Q: The target is the S1 motif domain of Arabidopsis thaliana rRNA biogenesis protein RRP5: GQCVIGYVYKVDKEWVWLAVSRNVTARIFILDTSCKAHELEEFERRFPIGKAVSGYVLTYNKEKKTLRLVQR

The starting antibody Fv, numbered sequentially along each chain, is: VH: EVQLVQSGAEVKKPGSSVKVSCKASGGIFNDYDISWVRQAPGQGLEWMGVIVPMFGIINYAQKFQGRVTITADESTSTAYMELSSLRSEDTAVYYCARSKLRSYGAWYFQYWGQGTLVTVSS VL: NFMLTQPHSVSESPGKTVTISCTRSSGRIEFSYVQWYQQRPGSAPTTVIYDDDKRASGVPDRFSGSIDSSSNSASLTISGLKTEDEADYYCQSDDHSTEADVFGGGTKLTVL

Predicted complex (target, then binder):
């Protein structure tokens, strides 16, 4: 439920990957972003490297120190 | 033109550590990640981990978690891989490899160092 | 964690076509990017294919990559085989759950 801000460092076919802090990363599933379905092909333009992106914490993987965020 | 030059071959005893360097030239150092990949004699490629200096991200393969340390020094354009508690099965050629950061597509191993042979024997 | 399985070796005659497979053991292959690397004896690997089907700079267009979602596999196809194509070939993809890169076991291509 907490709101977290991260910076885009990678975008792949399913996920936007975010740097949150020195040791913590985050990711957002593409369908959980604020992007509309018809905008998925523009996905890479929406998330350039270094862009600040915020989301709400859905889960946390303690072993990998990776948050899963949602924007909807 | 990006080039990666690694430190020379090493012979180590079991239980010791080795630190391999990878000096990059060409391009902007922080525009790239640096991965380490090893290859035991007659065997395939095995990914060890990656550092992404721009974001301070470090990720290790689970097999090496706790034994490997990857660092980078922007001022000297050099990445390092240190492997501790060496065993005979750690005998391998160790490669550094770099990929330019991309917002779309894979970060693939675009540039490779020449490799560093580390031999672990009593 | 998943594995990428390649045939241990393949062989074919000069001028012919060979296909090297790369099968993913779990998760869907089409949801990650697949790369292919060539390694000649005594040398570091070099990139042949990235992002499933894109050729690296300087790679001849007789090299091509493809994805088959029905068999959960990727393929490297080399047409017009030349003796200089004799090398080890590795596929590689990533595991989104661990952020780790995974290599296939490698395939030795012999050009007879």
């Amino acid at each position: 439920g907490q709101c977290v801000i991260g910076y885009v460092y990678k975008v792949d076919k399913e996920w936007v990957w975010l740097a949150v802090s020195r040791n913590v990363t985050a990711r957002i599933f593409i369908l959980d972003t604020s992007c509309k379905a018809h905008e998925l092909e523009e996905f890479e333009r929406r998330f350039p490297i270094g862009k600040a992106v915020s989301g709400y914490v859905l889960t946390y993987n303690k072993e990998k120190k990776t948050l899963r965020l949602v924007q909807r | 033109e990006v080039q990666l030059v690694q430190s020379g071959a090493e012979v180590k005893k079991p239980g010791s550590s080795v630190k391999v360097s990878c000096k990059a030239s060409g391009g902007i150092f922080n525009d790239y990640d640096i991965s380490w990949v090893r290859q035991a004699p007659g065997q395939g490629l095995e990914w060890m981990g990656v550092i992404v200096p721009m974001f301070g991200i470090i990720n290790y393969a689970q097999k090496f978690q706790g034994r490997v340390t990857i660092t980078a020094d922007e001022s000297t354009s050099t990445a390092y891989m240190e492997l501790s508690s060496l065993r005979s099965e750690d005998t391998a050629v160790y490669y550094c490899a770099r990929s330019k950061l991309r917002s779309y597509g894979a970060w693939y191993f675009q540039y490779w160092g020449q490799g560093t042979l580390v031999t672990v024997s009593s | 964690n998943f594995m990428l399985t390649q045939p241990h070796s393949v062989s074919e005659s000069p001028g012919k076509t060979v296909t090297i497979s790369c099968t993913r053991s779990s998760g869907r292959i089409e949801f990650s990017y697949v790369q292919w690397y060539q390694q000649r004896p005594g040398s570091a690997p070099t990139t042949v294919i990235y992002d499933d089907d894109k050729r690296a700079s300087g790679v001849p267009d007789r090299f091509s990559g493809s994805i088959d979602s029905s068999s959960n596999s990727a393929s490297l196809t080399i047409s017009g085989l030349k003796t200089e194509d004799e090398a080890d070939y590795y596929c590689q993809s990533d595991d989104h759950s661990t952020e780790a890169d995974v290599f296939g076991g490698g395939t030795k291509l012999t050009v007879l």

A: All structures and binding effects discussed here are computed, not measured.

Q: VL Thr98 only grazes target Lys64. Does glutamate in its place make a better or a worse binder?

A: A better one, by prediction, and it becomes the working design. Glu98 forms a backbone hydrogen bond with Lys64, while VL Glu99 switches its hydrogen bond from target Tyr9 to Thr66. An acidic residue probably suits the lysine's positive charge.

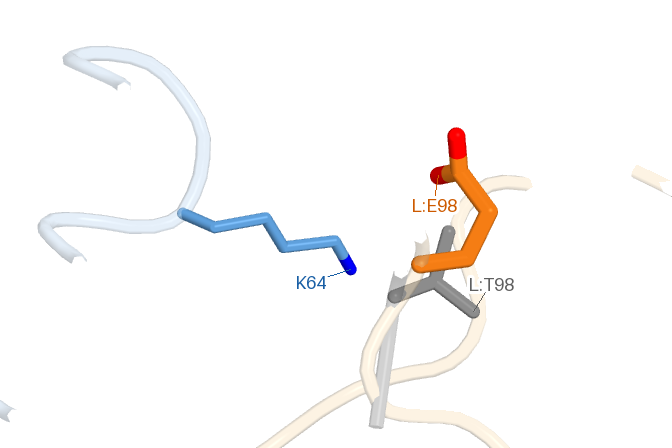
Glutamate (orange) in place of VL Thr98 (gray), with target Lys64 (blue). Dashes in these pictures mark polar contacts in a single prediction; the text counts only contacts that most of the models share.

Q: VH Tyr104 rests against target Glu44. How does complex formation respond to proline there, with threonine back in place of VL Glu98, the partner of Lys64?

A: It is predicted to be strongly disfavoured, and no reliable bound arrangement emerges. Only the proline distinguishes this variant from the starting design, suggesting that CDR-H3 needs the tyrosine ring or a backbone shape that proline prevents.

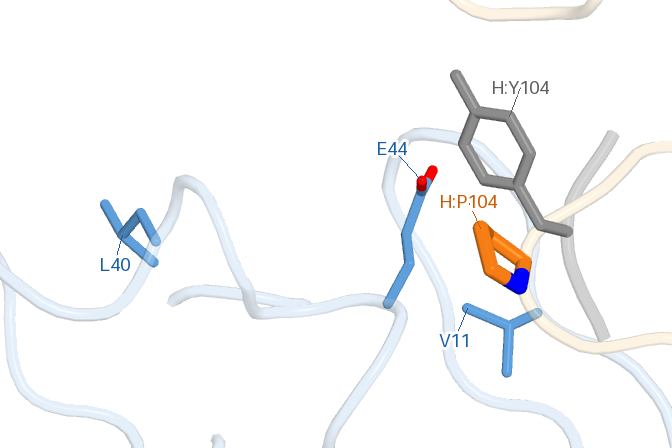
Proline in place of VH Tyr104, with target Val11, Leu40 and Glu44.

Q: Could valine in place of VH Ile57, which lies against target Tyr9 and Thr25, give a tighter hold?

A: No, the predicted hold stays similar, so the working design is unchanged. Valine reaches both residues, and VL Asp94 gains a salt bridge to target Lys10. Isoleucine's extra carbon seems dispensable.

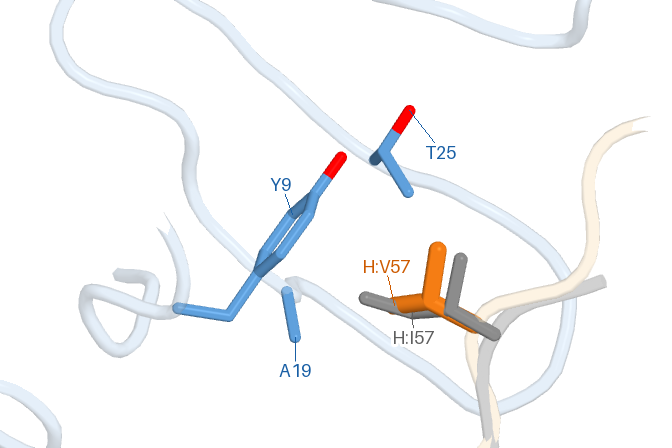
Valine in place of VH Ile57, with target Tyr9, Ala19 and Thr25.

Q: Does a variant bind more tightly if it pairs that valine with arginine in place of VH Met54, which brushes target Ile49?

A: Yes, it is modelled to bind more tightly, and both substitutions are kept. Arg54 only skims target Ile49 and Gly50, but VH Phe55 now meets Gly50, VH Gln62 hydrogen-bonds to target Glu63, and the Asp94 bridge appears again. Since valine alone is neutral, arginine probably supplies the gain, perhaps by adjusting how CDR-H2 sits.

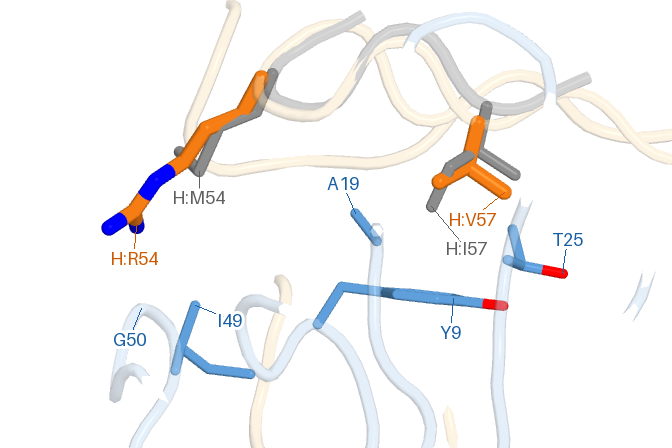
Valine and arginine in place of VH Ile57 and Met54, with target Tyr9, Thr25, Ile49 and Gly50.

Q: VL Phe31 contacts target Glu14, and VL Glu99 contacts target Trp17, Lys64 and Thr66. Is binding lost with tryptophan in place of Phe31 and threonine in place of Glu99?

A: Yes, predicted binding declines sharply. Trp31 still meets Glu14, but Thr99 retains only Trp17, and VL Glu98 trades its backbone bond to Lys64 for a salt bridge. Losing glutamate's reach to Thr66 may matter, though the bulkier ring could contribute.

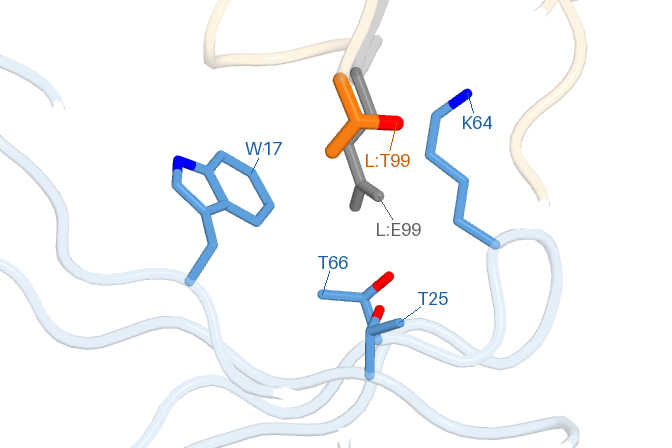
Threonine in place of VL Glu99, with target Trp17, Lys64 and Thr66.

Q: VH Trp107 lies across target Tyr9 and Lys10, and VL Ser32 has a backbone hydrogen bond with target Lys13. Is the binder better or worse with tyrosine in place of each?

A: It is predicted to be worse. Tyr32 keeps the backbone bond, but Tyr107 loses Tyr9, and the links from VH Gln62 and VL Asp94 disappear. A single ring may be too small to span both target residues, although neither substitution is isolated.

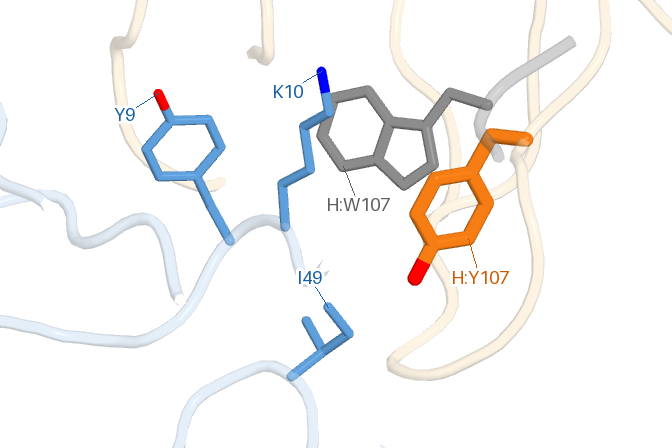
Tyrosine in place of VH Trp107, with target Tyr9, Lys10 and Ile49.

Q: What happens to complex formation with isoleucine back in place of VH Val57, beside target Tyr9 and Thr25, and threonine in place of VL Ser32, beside target Lys13?

A: It is computed to be heavily disfavoured. Ile57 exchanges Thr25 for target Ala19, Thr32 keeps the backbone bond, and VH Gln62 and VL Glu99 lose contacts. Isoleucine and valine are comparable in the earlier setting, so suspicion falls on the branched threonine, though its own contacts offer no explanation.

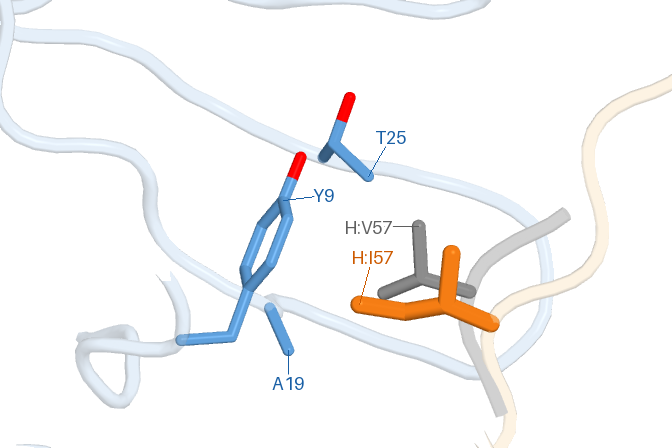
Isoleucine in place of VH Val57, with target Tyr9, Ala19 and Thr25.

Q: VH Arg54 skims target Ile49 and Gly50, while VL Tyr33 leans on target Lys13. Could tyrosine in place of Arg54 and arginine in place of Tyr33 tighten the hold?

A: No, a far looser hold is expected, with no dependable model of the complex. Arginine might be repelled by Lys13, but giving up Arg54 could also be costly.

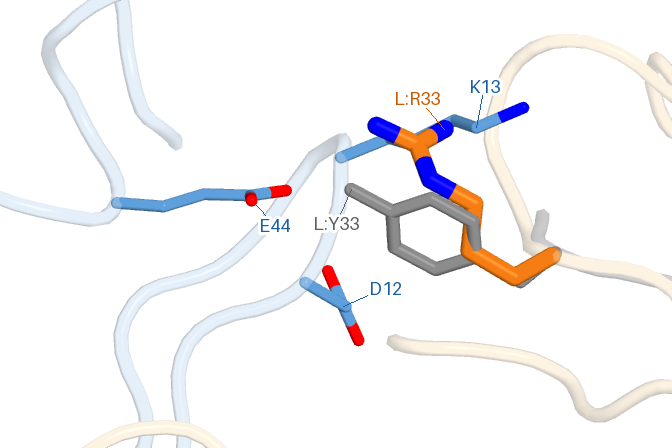
Arginine in place of VL Tyr33, overlaid on the working design's pose, with target Asp12, Lys13 and Glu44.

Q: VH Ile28 has no lasting target contact. Is binding tighter with threonine there and tyrosine in place of VL Ser32, the backbone partner of Lys13?

A: No, it is predicted to be much weaker. Thr28 makes no steady contact either, and Tyr32 keeps the backbone bond, while VH Gln62 loses target Glu63 and VL Glu99 loses target Lys64. Each variant replacing Ser32 fares worse, hinting that this position needs a small side chain, though each carries a second substitution.

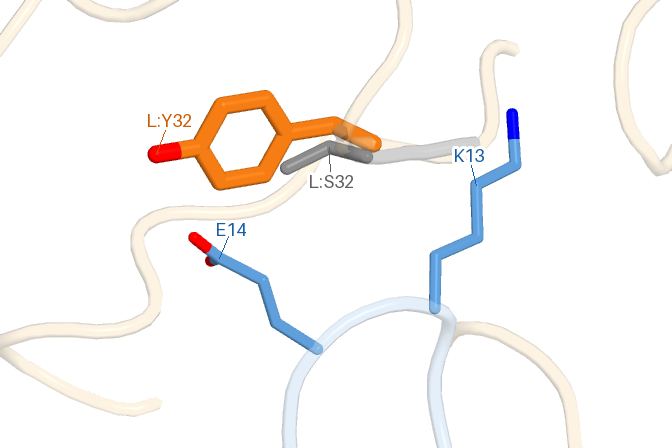
Tyrosine in place of VL Ser32, with target Lys13 and Glu14.

Q: What is the expected effect of arginine in place of VH Trp107, which covers target Tyr9 and Lys10, and asparagine in place of VL Asp52, which salt-bridges target Lys13?

A: They are expected to diminish binding. Arg107 loses the packing and brings positive charge near Lys10, while Asn52 hardly reaches Lys13. The bridge from VL Asp94 to Lys10 also goes. Both substitutions make the binder more positive opposite lysines, a plausible cause.

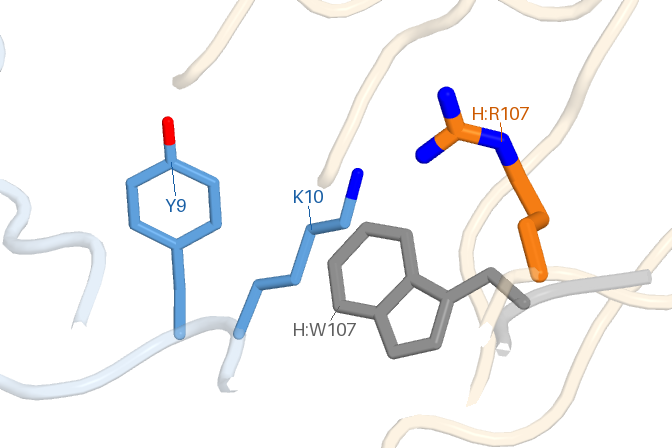
Arginine in place of VH Trp107, with target Tyr9 and Lys10.

Q: VL Phe31 and Tyr33 sit against target Glu14 and Lys13, respectively. Is binding lost with lysine in place of both?

A: Yes, modelled binding falls steeply, despite a new salt bridge from Lys31 to Glu14. Lys33 still touches Lys13, while VH Gln62, VL Asp94 and VL Glu99 all lose contacts. Removing the ring at 33 and placing like charges together may outweigh the new bridge.

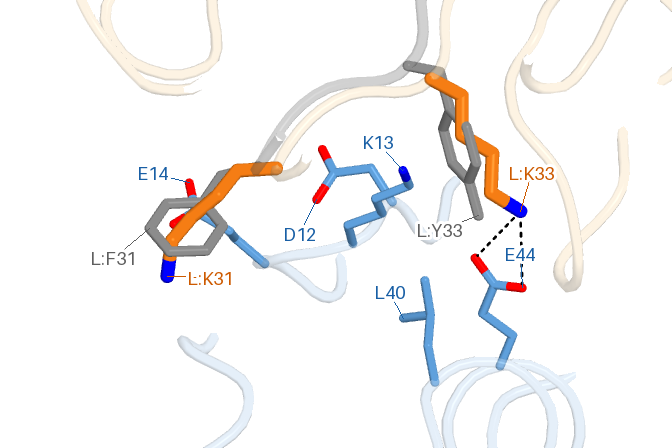
Lysines in place of VL Phe31 and Tyr33, with target Asp12, Lys13, Glu14 and Glu44.

Q: Is the binder better or worse with leucine in place of VH Val57, against target Tyr9 and Thr25, and valine in place of VL Glu98, bonded to target Lys64?

A: Far worse, the prediction says. Leu57 swaps Thr25 for target Ala19, Val98 meets target Trp17 instead of Lys64, and VL His96 lets go of target Asp12. Disturbed polar contacts in CDR-L3 are a likely cost, but leucine may share the blame.

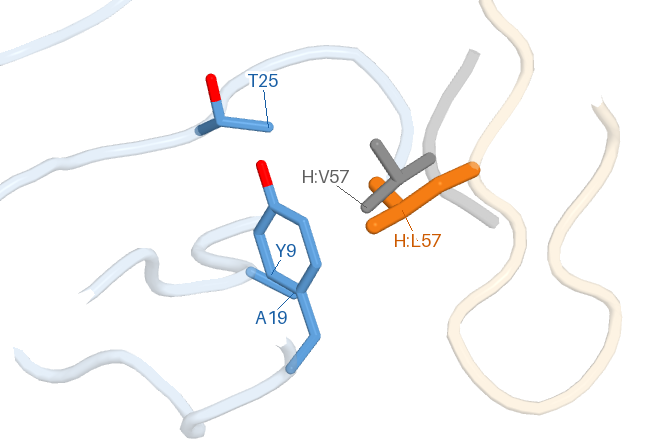
Leucine in place of VH Val57, with target Tyr9, Ala19 and Thr25.

Q: VL Phe31 rests on target Glu14, and VL Ser97 just reaches target Arg27. How does complex formation change with alanine in place of Phe31 and aspartate in place of Ser97?

A: It is predicted to be favoured, and both join the working design. Asp97 forms a salt bridge with Arg27. Ala31 makes little contact, but VL Arg28 now pairs with Glu14, and VL His96 leaves Glu14 and gains target Trp17. The new charge pairs probably help, though the credit cannot be divided between the substitutions.

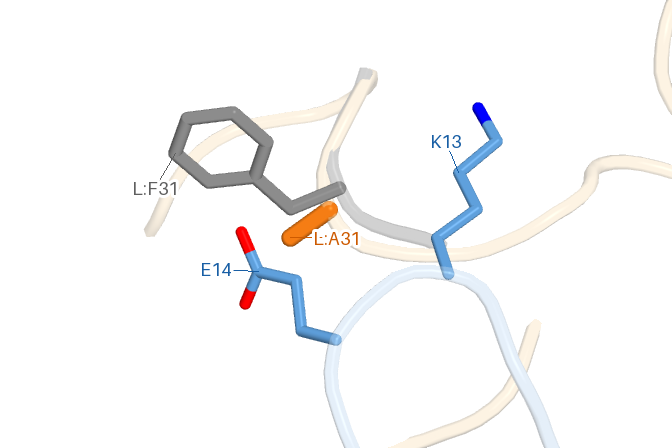
Alanine in place of VL Phe31, with target Lys13 and Glu14.

Q: VL His96 now hydrogen-bonds to target Asp12 and Trp15, touches Trp17 and has a backbone bond with Arg27. Could serine in its place strengthen the hold?

A: No, the computed hold is about the same, and histidine stays. Serine loses the tryptophans but keeps the bonds to Asp12 and Arg27, while VH Ser103 gains one to the backbone of target Phe47. Hydrogen bonding may matter more here than the ring.

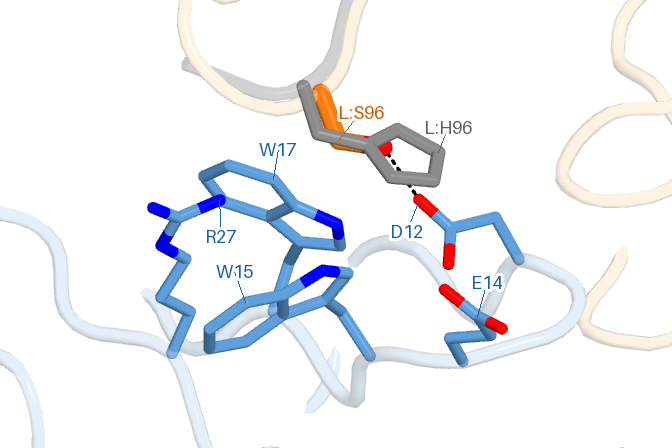
Serine in place of VL His96, with target Asp12, Trp15, Trp17 and Arg27.

Q: VH Gly105 lightly touches target Val11 and Glu44. Does a variant with alanine there bind more tightly than the working design?

A: No, it is predicted to bind far less tightly, and it cannot be placed on the target with confidence. Perhaps there is no room for even a methyl group, or the loop needs backbone angles that only glycine readily adopts.

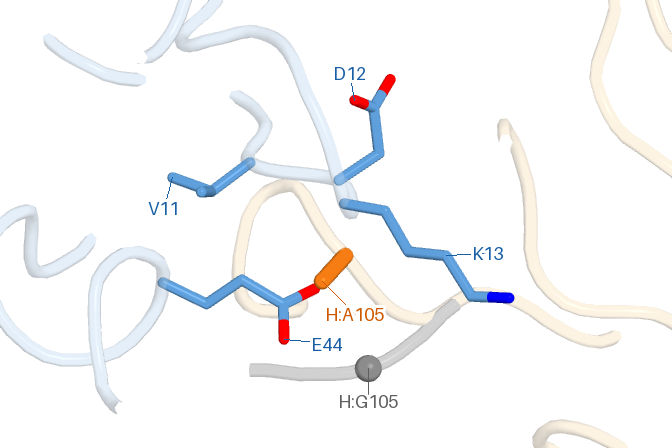
Alanine in place of VH Gly105, overlaid on the working design's pose, with target Val11, Asp12, Lys13 and Glu44.

Q: VH Arg102 grazes target Val11 and Ile49, while VL Tyr33 touches target Lys13 and now hydrogen-bonds to Glu44. What should valine in place of Arg102 and aspartate in place of Tyr33 do?

A: They are expected to diminish binding greatly. The binder shifts, leaving Val102 near target Ser21 and Arg22 and Asp33 without a stable partner. Contacts from VH Trp107, VL Arg28 and VL Ser32 are lost. Variants with either charge at 33 fare poorly, suggesting that tyrosine itself matters, although it is never replaced alone.

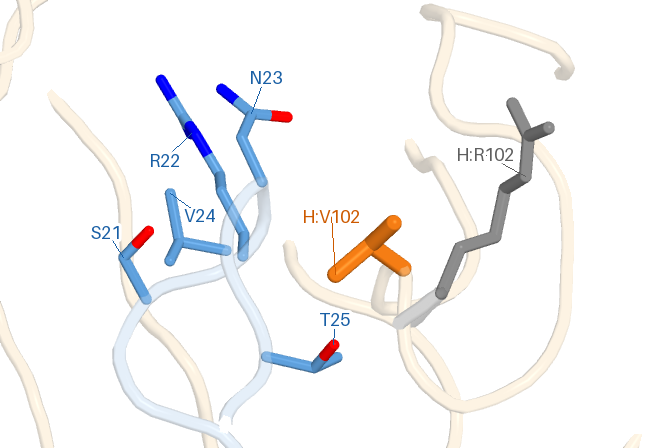
Valine in place of VH Arg102, with the earlier binder overlaid on the new pose and target Ser21 through Thr25 drawn.

Q: Which design comes out best overall?

A: It carries VH Arg54 and Val57 with VL Ala31, Asp97 and Glu98. It has a confidently modelled interface and is predicted to bind far better than the starting design: VH: EVQLVQSGAEVKKPGSSVKVSCKASGGIFNDYDISWVRQAPGQGLEWMGVIVPRFGVINYAQKFQGRVTITADESTSTAYMELSSLRSEDTAVYYCARSKLRSYGAWYFQYWGQGTLVTVSS VL: NFMLTQPHSVSESPGKTVTISCTRSSGRIEASYVQWYQQRPGSAPTTVIYDDDKRASGVPDRFSGSIDSSSNSASLTISGLKTEDEADYYCQSDDHDEEADVFGGGTKLTVL

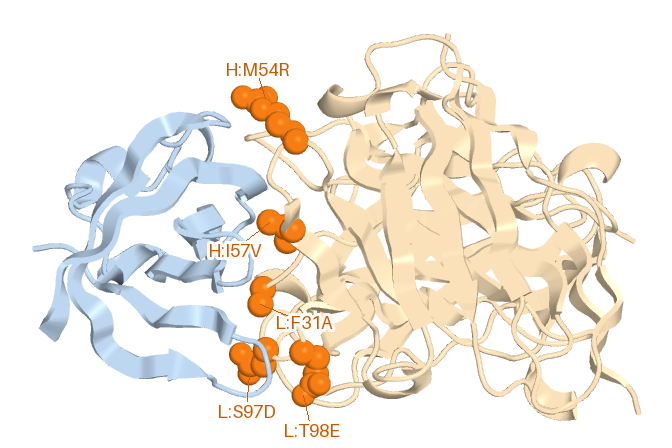
The whole complex, with the target pale blue, the binder pale orange and side chains that differ from the start as orange spheres.

Q: What does this target want from a binder?

A: The predictions favour acidic VL residues facing the target's basic ones: Asp52 at Lys13, Asp94 at Lys10, Asp97 at Arg27, and Glu98 and Glu99 around Lys64 and Thr66. VL Arg28 pairs with target Glu14, and VL 96 accepts histidine or serine as a hydrogen-bonding partner for target Asp12.

They also favour aromatic packing, with VH Phe55 and Trp107 around target Tyr9, and VH Tyr104 and VL Tyr33 at target Glu44. Arginine at VH 54 works well alongside compact valine at 57, while VL 31 needs no ring when Asp97 is present.

They argue most clearly against proline at VH 104 and enlarging VH Gly105. Less certainly, because the evidence comes from paired substitutions, they discourage enlarging VL Ser32, putting a charge at VL 33, shortening VL Glu99, or adding positive charge opposite target Lys10 and Lys13.